User: The target is an anti-sigma factor antagonist from Actinomycetota: MEGPQRRHGDSGDSVGELAEGRAAEIVIDTGIEPTGAPLITVSGELDSSNVASLEAAIASITAERPERLVFDLSGLRFMDSAGISALIGATGKVRDVRLREPSQAVRRVIELTGLTGVLPIGP
The starting antibody Fv, numbered sequentially along each chain: VH: QVQLVQSGAEMKKPGSSVKVSCKASGGSFDIVVIDWVRQAPGQGLEWMGGINLIYGATKYAEKFQGRLTITADRATNTAYMELSSLRFEDTAIYYCARLDPDLRDLYEDEYWGQGTLVTVSS VL: DIVMTQSPLSLPVTPGEPASISCRSNQSFLDDDGDTYLNWYLQRPGQSPQVLIYFVSNRAPGVPDRFSGSGSGTDFTLKISRVEAEDVGVYYCMQRLNGPSTFGPGTKVDIK

Advisor: All structures and binding changes here are predictions, not measurements.

User: What verdict would you give VH I31W+N52I+L106S with VL Y37E?

Advisor: Unfavourable; predicted binding goes down. Neither this mutant nor the starting design can be placed reliably on the target, so contacts offer no explanation. The starting design remains the parent.

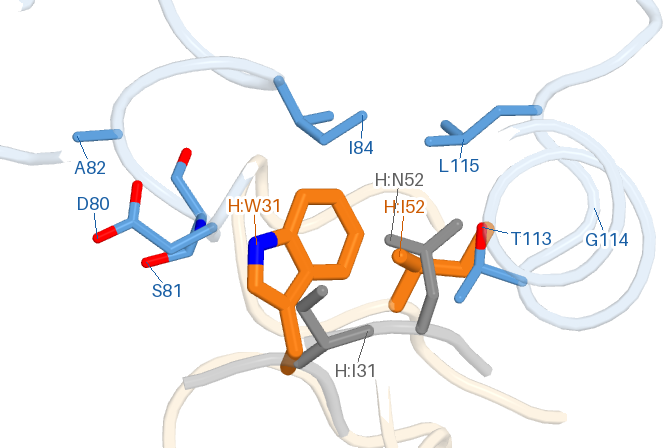
VH I31W+N52I near target Asp80, Ser81 and Thr113, with old side chains gray, new ones orange and target residues blue. Here and below, any dashes link polar atoms that lie close in one sampled model; some don't hold up in repeat predictions, and the text doesn't count them.

User: Is VH P101L likely to make the binder stickier?

Advisor: Yes, it is predicted to be far stickier, and becomes the parent. The Fv now takes a well-defined pose, with VH Leu101 in CDR-H3 against target Val109 and Leu112. Leucine probably suits this hydrophobic helix face, and removing proline may also free the loop to fit.

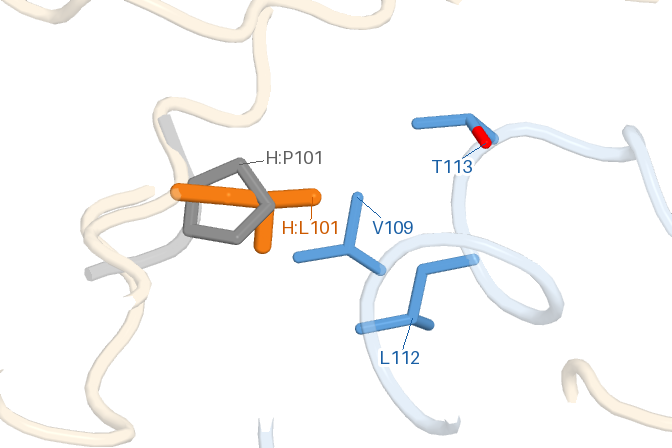
VH P101L with target Val109, Leu112 and Thr113.

User: If we introduce VH Y55N with VL D35T, should we expect improvement?

Advisor: No, expect a large decline. VL Asp35 in CDR-L1 hydrogen-bonds to target Gln104 and forms a salt bridge with Arg108; threonine only grazes that arginine. VH position 55 still meets target Ile88, but the pose shifts. The lost charge pair is a plausible cause, though neither replacement is tested alone.

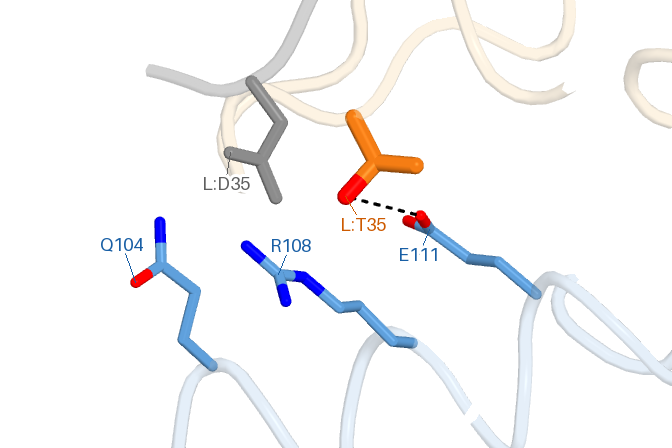
VL D35T with target Gln104, Arg108 and Glu111.

User: Summarise the binding consequence of VH A57Y+L103F with VL Y37E+F55W.

Advisor: Reduced binding is predicted. In a shifted pose, VH Phe103 loses leucine's contacts with target Met79, Ala105 and Val106, reaching Asp80, Ser81 and Thr113 instead. VL Glu37 gives up tyrosine's hydrogen bond to target Glu111, which may repel it, and VL Trp55 leaves target Arg108. Any of these could contribute.

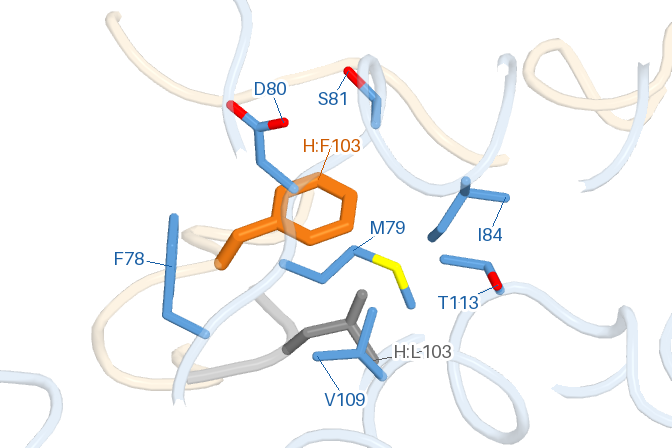
VH L103F near target Phe78, Asp80 and Val109, with the old binder laid onto the new pose.

User: Which direction does binding move with VH Y107S?

Advisor: Downward, in the prediction. Neither side chain at this CDR-H3 position steadily touches the target, so direct contacts don't explain it. The tyrosine may support the loop's shape.

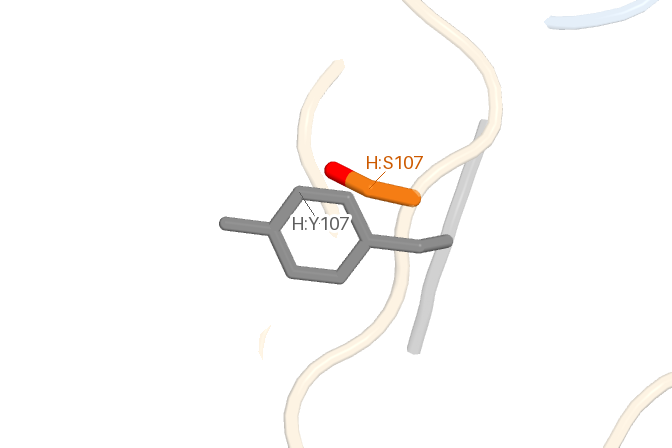
VH Y107S, with no target residue near enough to draw.

User: What is the verdict on VH D30I with VL D31P?

Advisor: Unfavourable; computed binding falls. Both aspartates lie near target acids, Asp80 and Glu111 respectively, but neither new residue keeps steady contact, and the pose moves. Losing the hydrogen bonds from VH Asp30 to target Ser81 may outweigh any relief from repulsion.

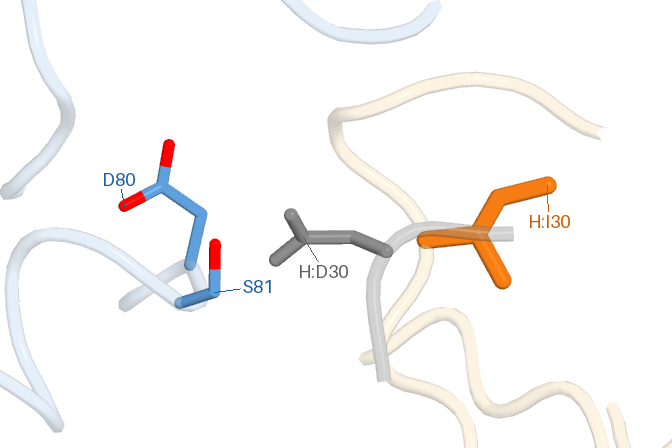
VH D30I with target Asp80 and Ser81.

User: Is VH L99M+L103I likely to make the binder stickier?

Advisor: Yes, it is predicted to be stickier, and both replacements carry forward. VH Met99 still meets target Leu112, while VH Ile103 covers the same target patch of Phe78, Met79, Ala105, Val106 and Val109. VH Ile31 gains contact with target Asp80. With so few partners changing, a closer hydrophobic fit is plausible.

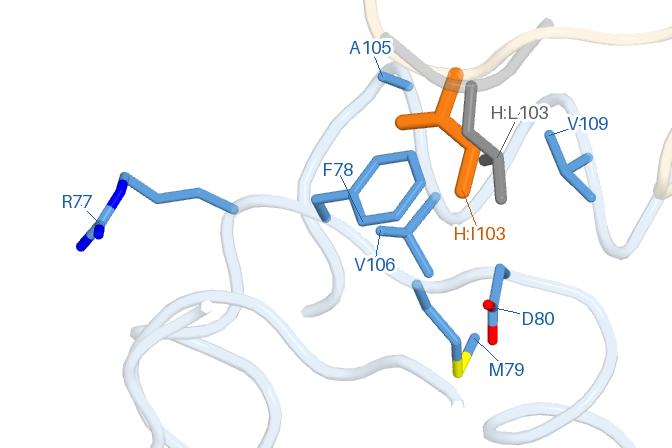
VH L103I with target Phe78, Met79, Ala105, Val106 and Val109.

User: Should we expect improvement from VH I31G+I103L with VL D35F+R96I?

Advisor: No, expect a steep decline. VH Ile31 in CDR-H1 rests against target Asp80, Ser81, Ile84 and Val109, whereas glycine only brushes Ser81. VH Leu103 covers less of its patch, VL Phe35 cannot form the salt bridge to target Arg108, and VL Ile96 scarcely reaches target Leu112. These losses cannot be weighed separately here.

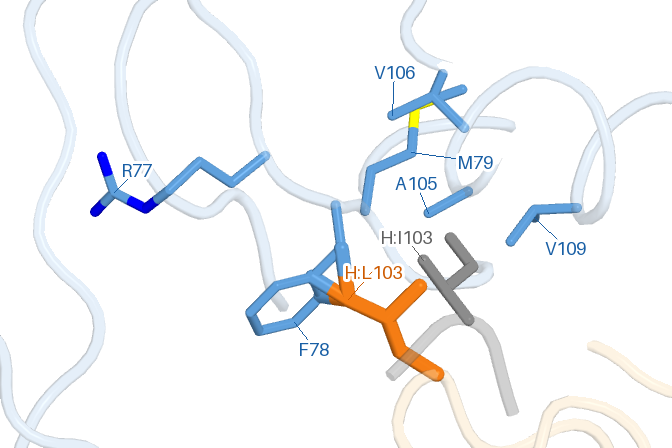
VH I103L with target Phe78, Met79 and Val109.

User: Summarise what VL D35Y+F55W does to binding.

Advisor: Greatly reduced binding is predicted, with no reliable pose left. In the parent, VL Asp35 and Phe55 both engage target Arg108. Two larger aromatics remove the complementary charge and may crowd that site.

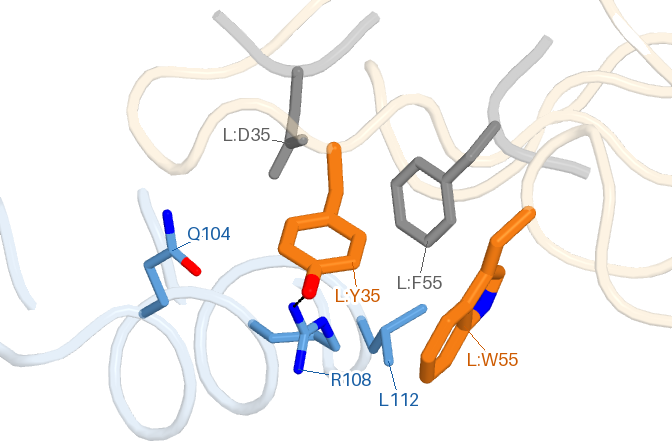
VL D35Y+F55W with target Gln104, Arg108 and Leu112.

User: Which way does binding move with VH R104H?

Advisor: Downward, as modelled. Histidine keeps this CDR-H3 position against target Phe78 but loses the salt bridge to target Glu45, probably because it is shorter and mostly uncharged.

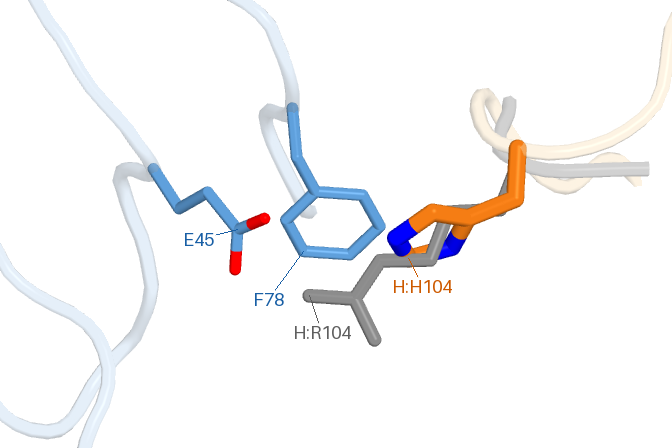
VH R104H with target Glu45 and Phe78.

User: How would you judge VH I31G+L106K?

Advisor: Very unfavourable; predicted binding drops sharply and the pose becomes uncertain. Glycine again removes the packing of VH Ile31. Lysine puts a positive charge where VH Leu106 lies against target Arg108, inviting repulsion. Either or both could be responsible.

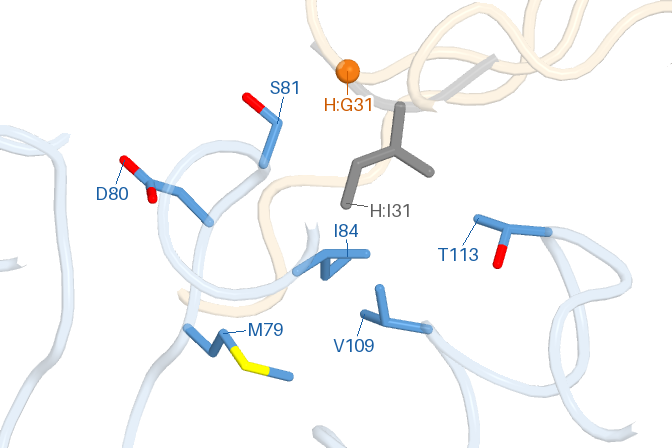
VH I31G with target Asp80, Ser81, Ile84 and Val109.

User: Is VH I103L alone likely to make the binder stickier?

Advisor: No, it is predicted to be less sticky. Leucine touches the same target residues, so the difference presumably lies in shape, with isoleucine branching nearer the backbone. This reversal suggests that VH Ile103 contributes to the earlier paired gain.

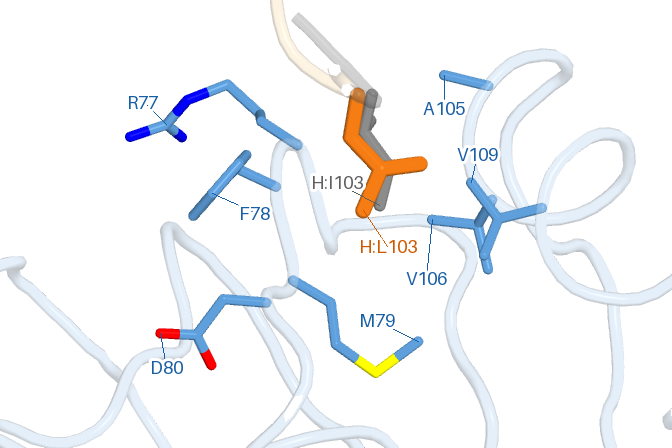
VH I103L with target Phe78, Met79, Ala105, Val106 and Val109.

User: If we introduce VH D30F+N52H with VL D31S+D32W, should the binder improve?

Advisor: No, expect a large decline. The parent hydrogen-bonds through VH Asp30 to target Ser81 and through VH Asn52 to the backbone of target Thr113, while VL Asp32 pairs with target Arg107. Bulky rings may disrupt these polar contacts, but the mutant has no dependable pose to inspect.

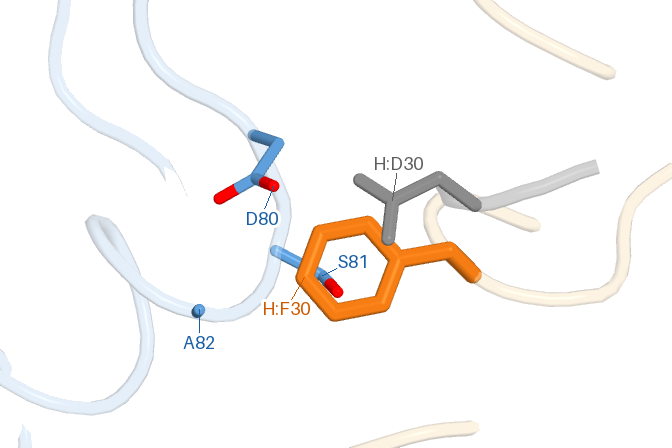
VH D30F near target Asp80, Ser81 and Ala82, with the mutant laid onto the parent's pose.

User: Summarise the binding consequence of VL D35F alone.

Advisor: Much weaker binding is predicted. Phenylalanine still touches target Gln104 and Arg108, but the hydrogen bond and salt bridge disappear, and VL Asp31 and Tyr37 stop packing against target Glu111. Mere contact seems insufficient here, consistent with the large declines in every mutant lacking VL Asp35.

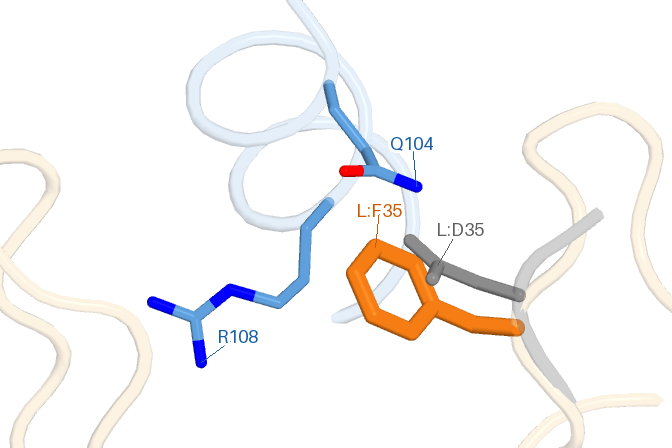
VL D35F with target Gln104 and Arg108.

User: Which direction does binding move with VH A57L+L106D?

Advisor: Upward, by prediction, making this the parent. VH Asp106 trades leucine's packing for a backbone hydrogen bond to target Arg108, and its charge may suit that neighbour. VH Leu57 only skims target Gly114 and Leu115. Elsewhere, VL Phe55 gains target Leu112, while VL Asp32 loses its salt bridge to target Arg107. Neither replacement can take sole credit.

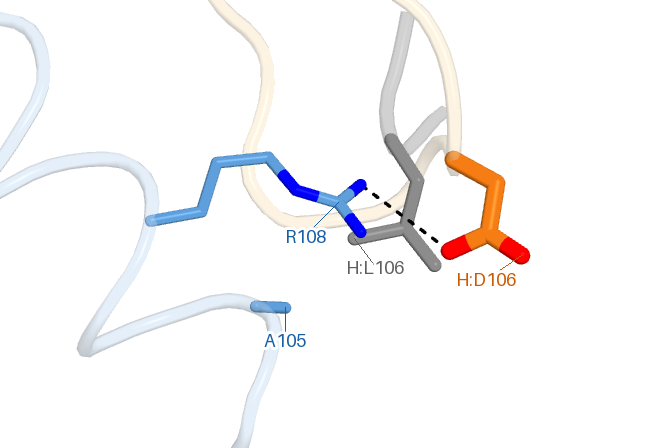
VH L106D with target Ala105 and Arg108.

User: What verdict would you give VH N52D+E108R+D109K with VL N58E?

Advisor: Favourable; predicted binding goes up, and all four carry forward. VL Glu58 in CDR-L2 forms a salt bridge with target Arg108, where asparagine has no steady contact. VH Arg108 lies against target Leu112, which glutamate hardly reaches. VH Asp52 loses the hydrogen bond to target Thr113, and VH position 109 stays off the interface. The new charge pair may help, but its share is unresolved.

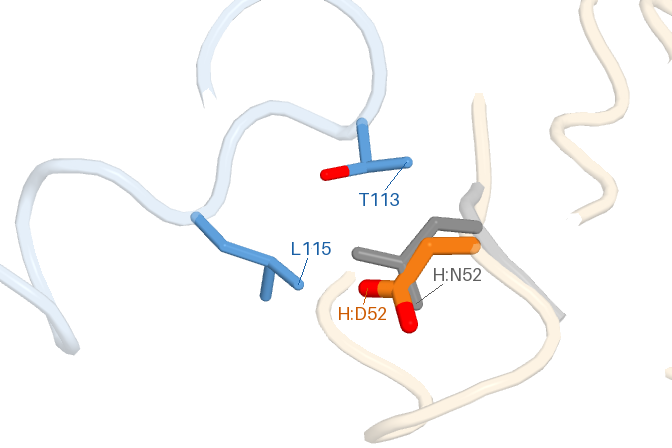
VH N52D with target Thr113 and Leu115.

User: Is VH I54L with VL L97T likely to make the binder stickier?

Advisor: No, it is expected to be less sticky. VH Leu54 in CDR-H2 keeps target Ile84 and adds Ser81, VL position 97 has no steady contact either way, and VL Asp33 gains a backbone hydrogen bond to target Arg107. These contacts don't account for the decline.

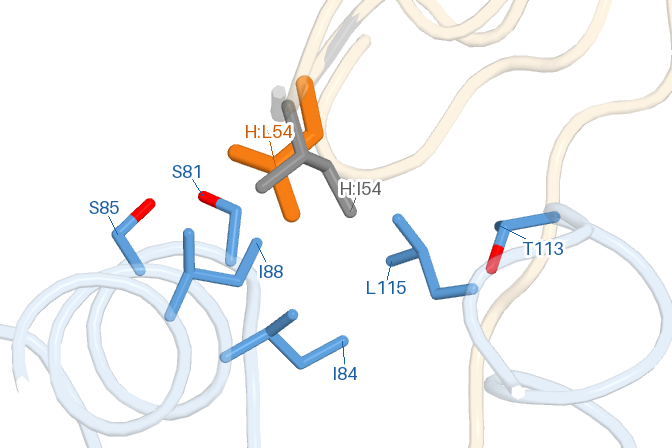
VH I54L with target Ser81, Ile84 and Ile88.

User: Which design is best overall?

Advisor: The one carrying VH N52D+A57L+L99M+P101L+L103I+L106D+E108R+D109K and VL N58E. It has a confidently modelled interface and is predicted to bind far better than the start: VH: QVQLVQSGAEMKKPGSSVKVSCKASGGSFDIVVIDWVRQAPGQGLEWMGGIDLIYGLTKYAEKFQGRLTITADRATNTAYMELSSLRFEDTAIYYCARMDLDIRDDYRKEYWGQGTLVTVSS VL: DIVMTQSPLSLPVTPGEPASISCRSNQSFLDDDGDTYLNWYLQRPGQSPQVLIYFVSERAPGVPDRFSGSGSGTDFTLKISRVEAEDVGVYYCMQRLNGPSTFGPGTKVDIK

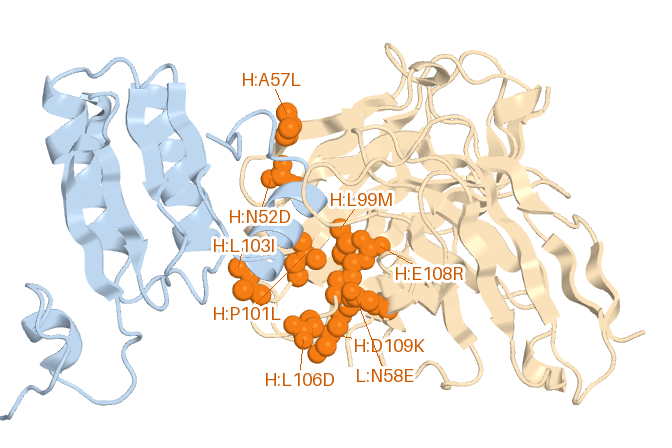
The whole final complex, with the target pale blue, the binder pale orange and side chains that differ from the start as orange spheres.

User: What does this target want from a binder?

Advisor: The predictions favour an aliphatic CDR-H3 core: VH Leu101 against target Val109 and Leu112, with VH Met99 alongside, and isoleucine rather than leucine at VH position 103, on the patch around target Phe78 and Val106. VH Ile31, Ile54 and Tyr55 extend the packing toward target Ile84 and Ile88.

Around that core, they favour complementary charges and hydrogen bonds. VL Asp35 and Glu58 pair with target Arg108, VL Asp33 with target Arg107, and VH Arg104 with target Glu45. VH Asp30 bonds to target Ser81, and VL Tyr37 to target Glu111.

Single replacements argue against phenylalanine at VL position 35 and, in VH, proline at 101, histidine at 104 and serine at 107. Combined mutants also caution, less directly, against glycine at VH position 31, hydrophobic residues at VH position 30, and lysine at VH position 106, beside target Arg108.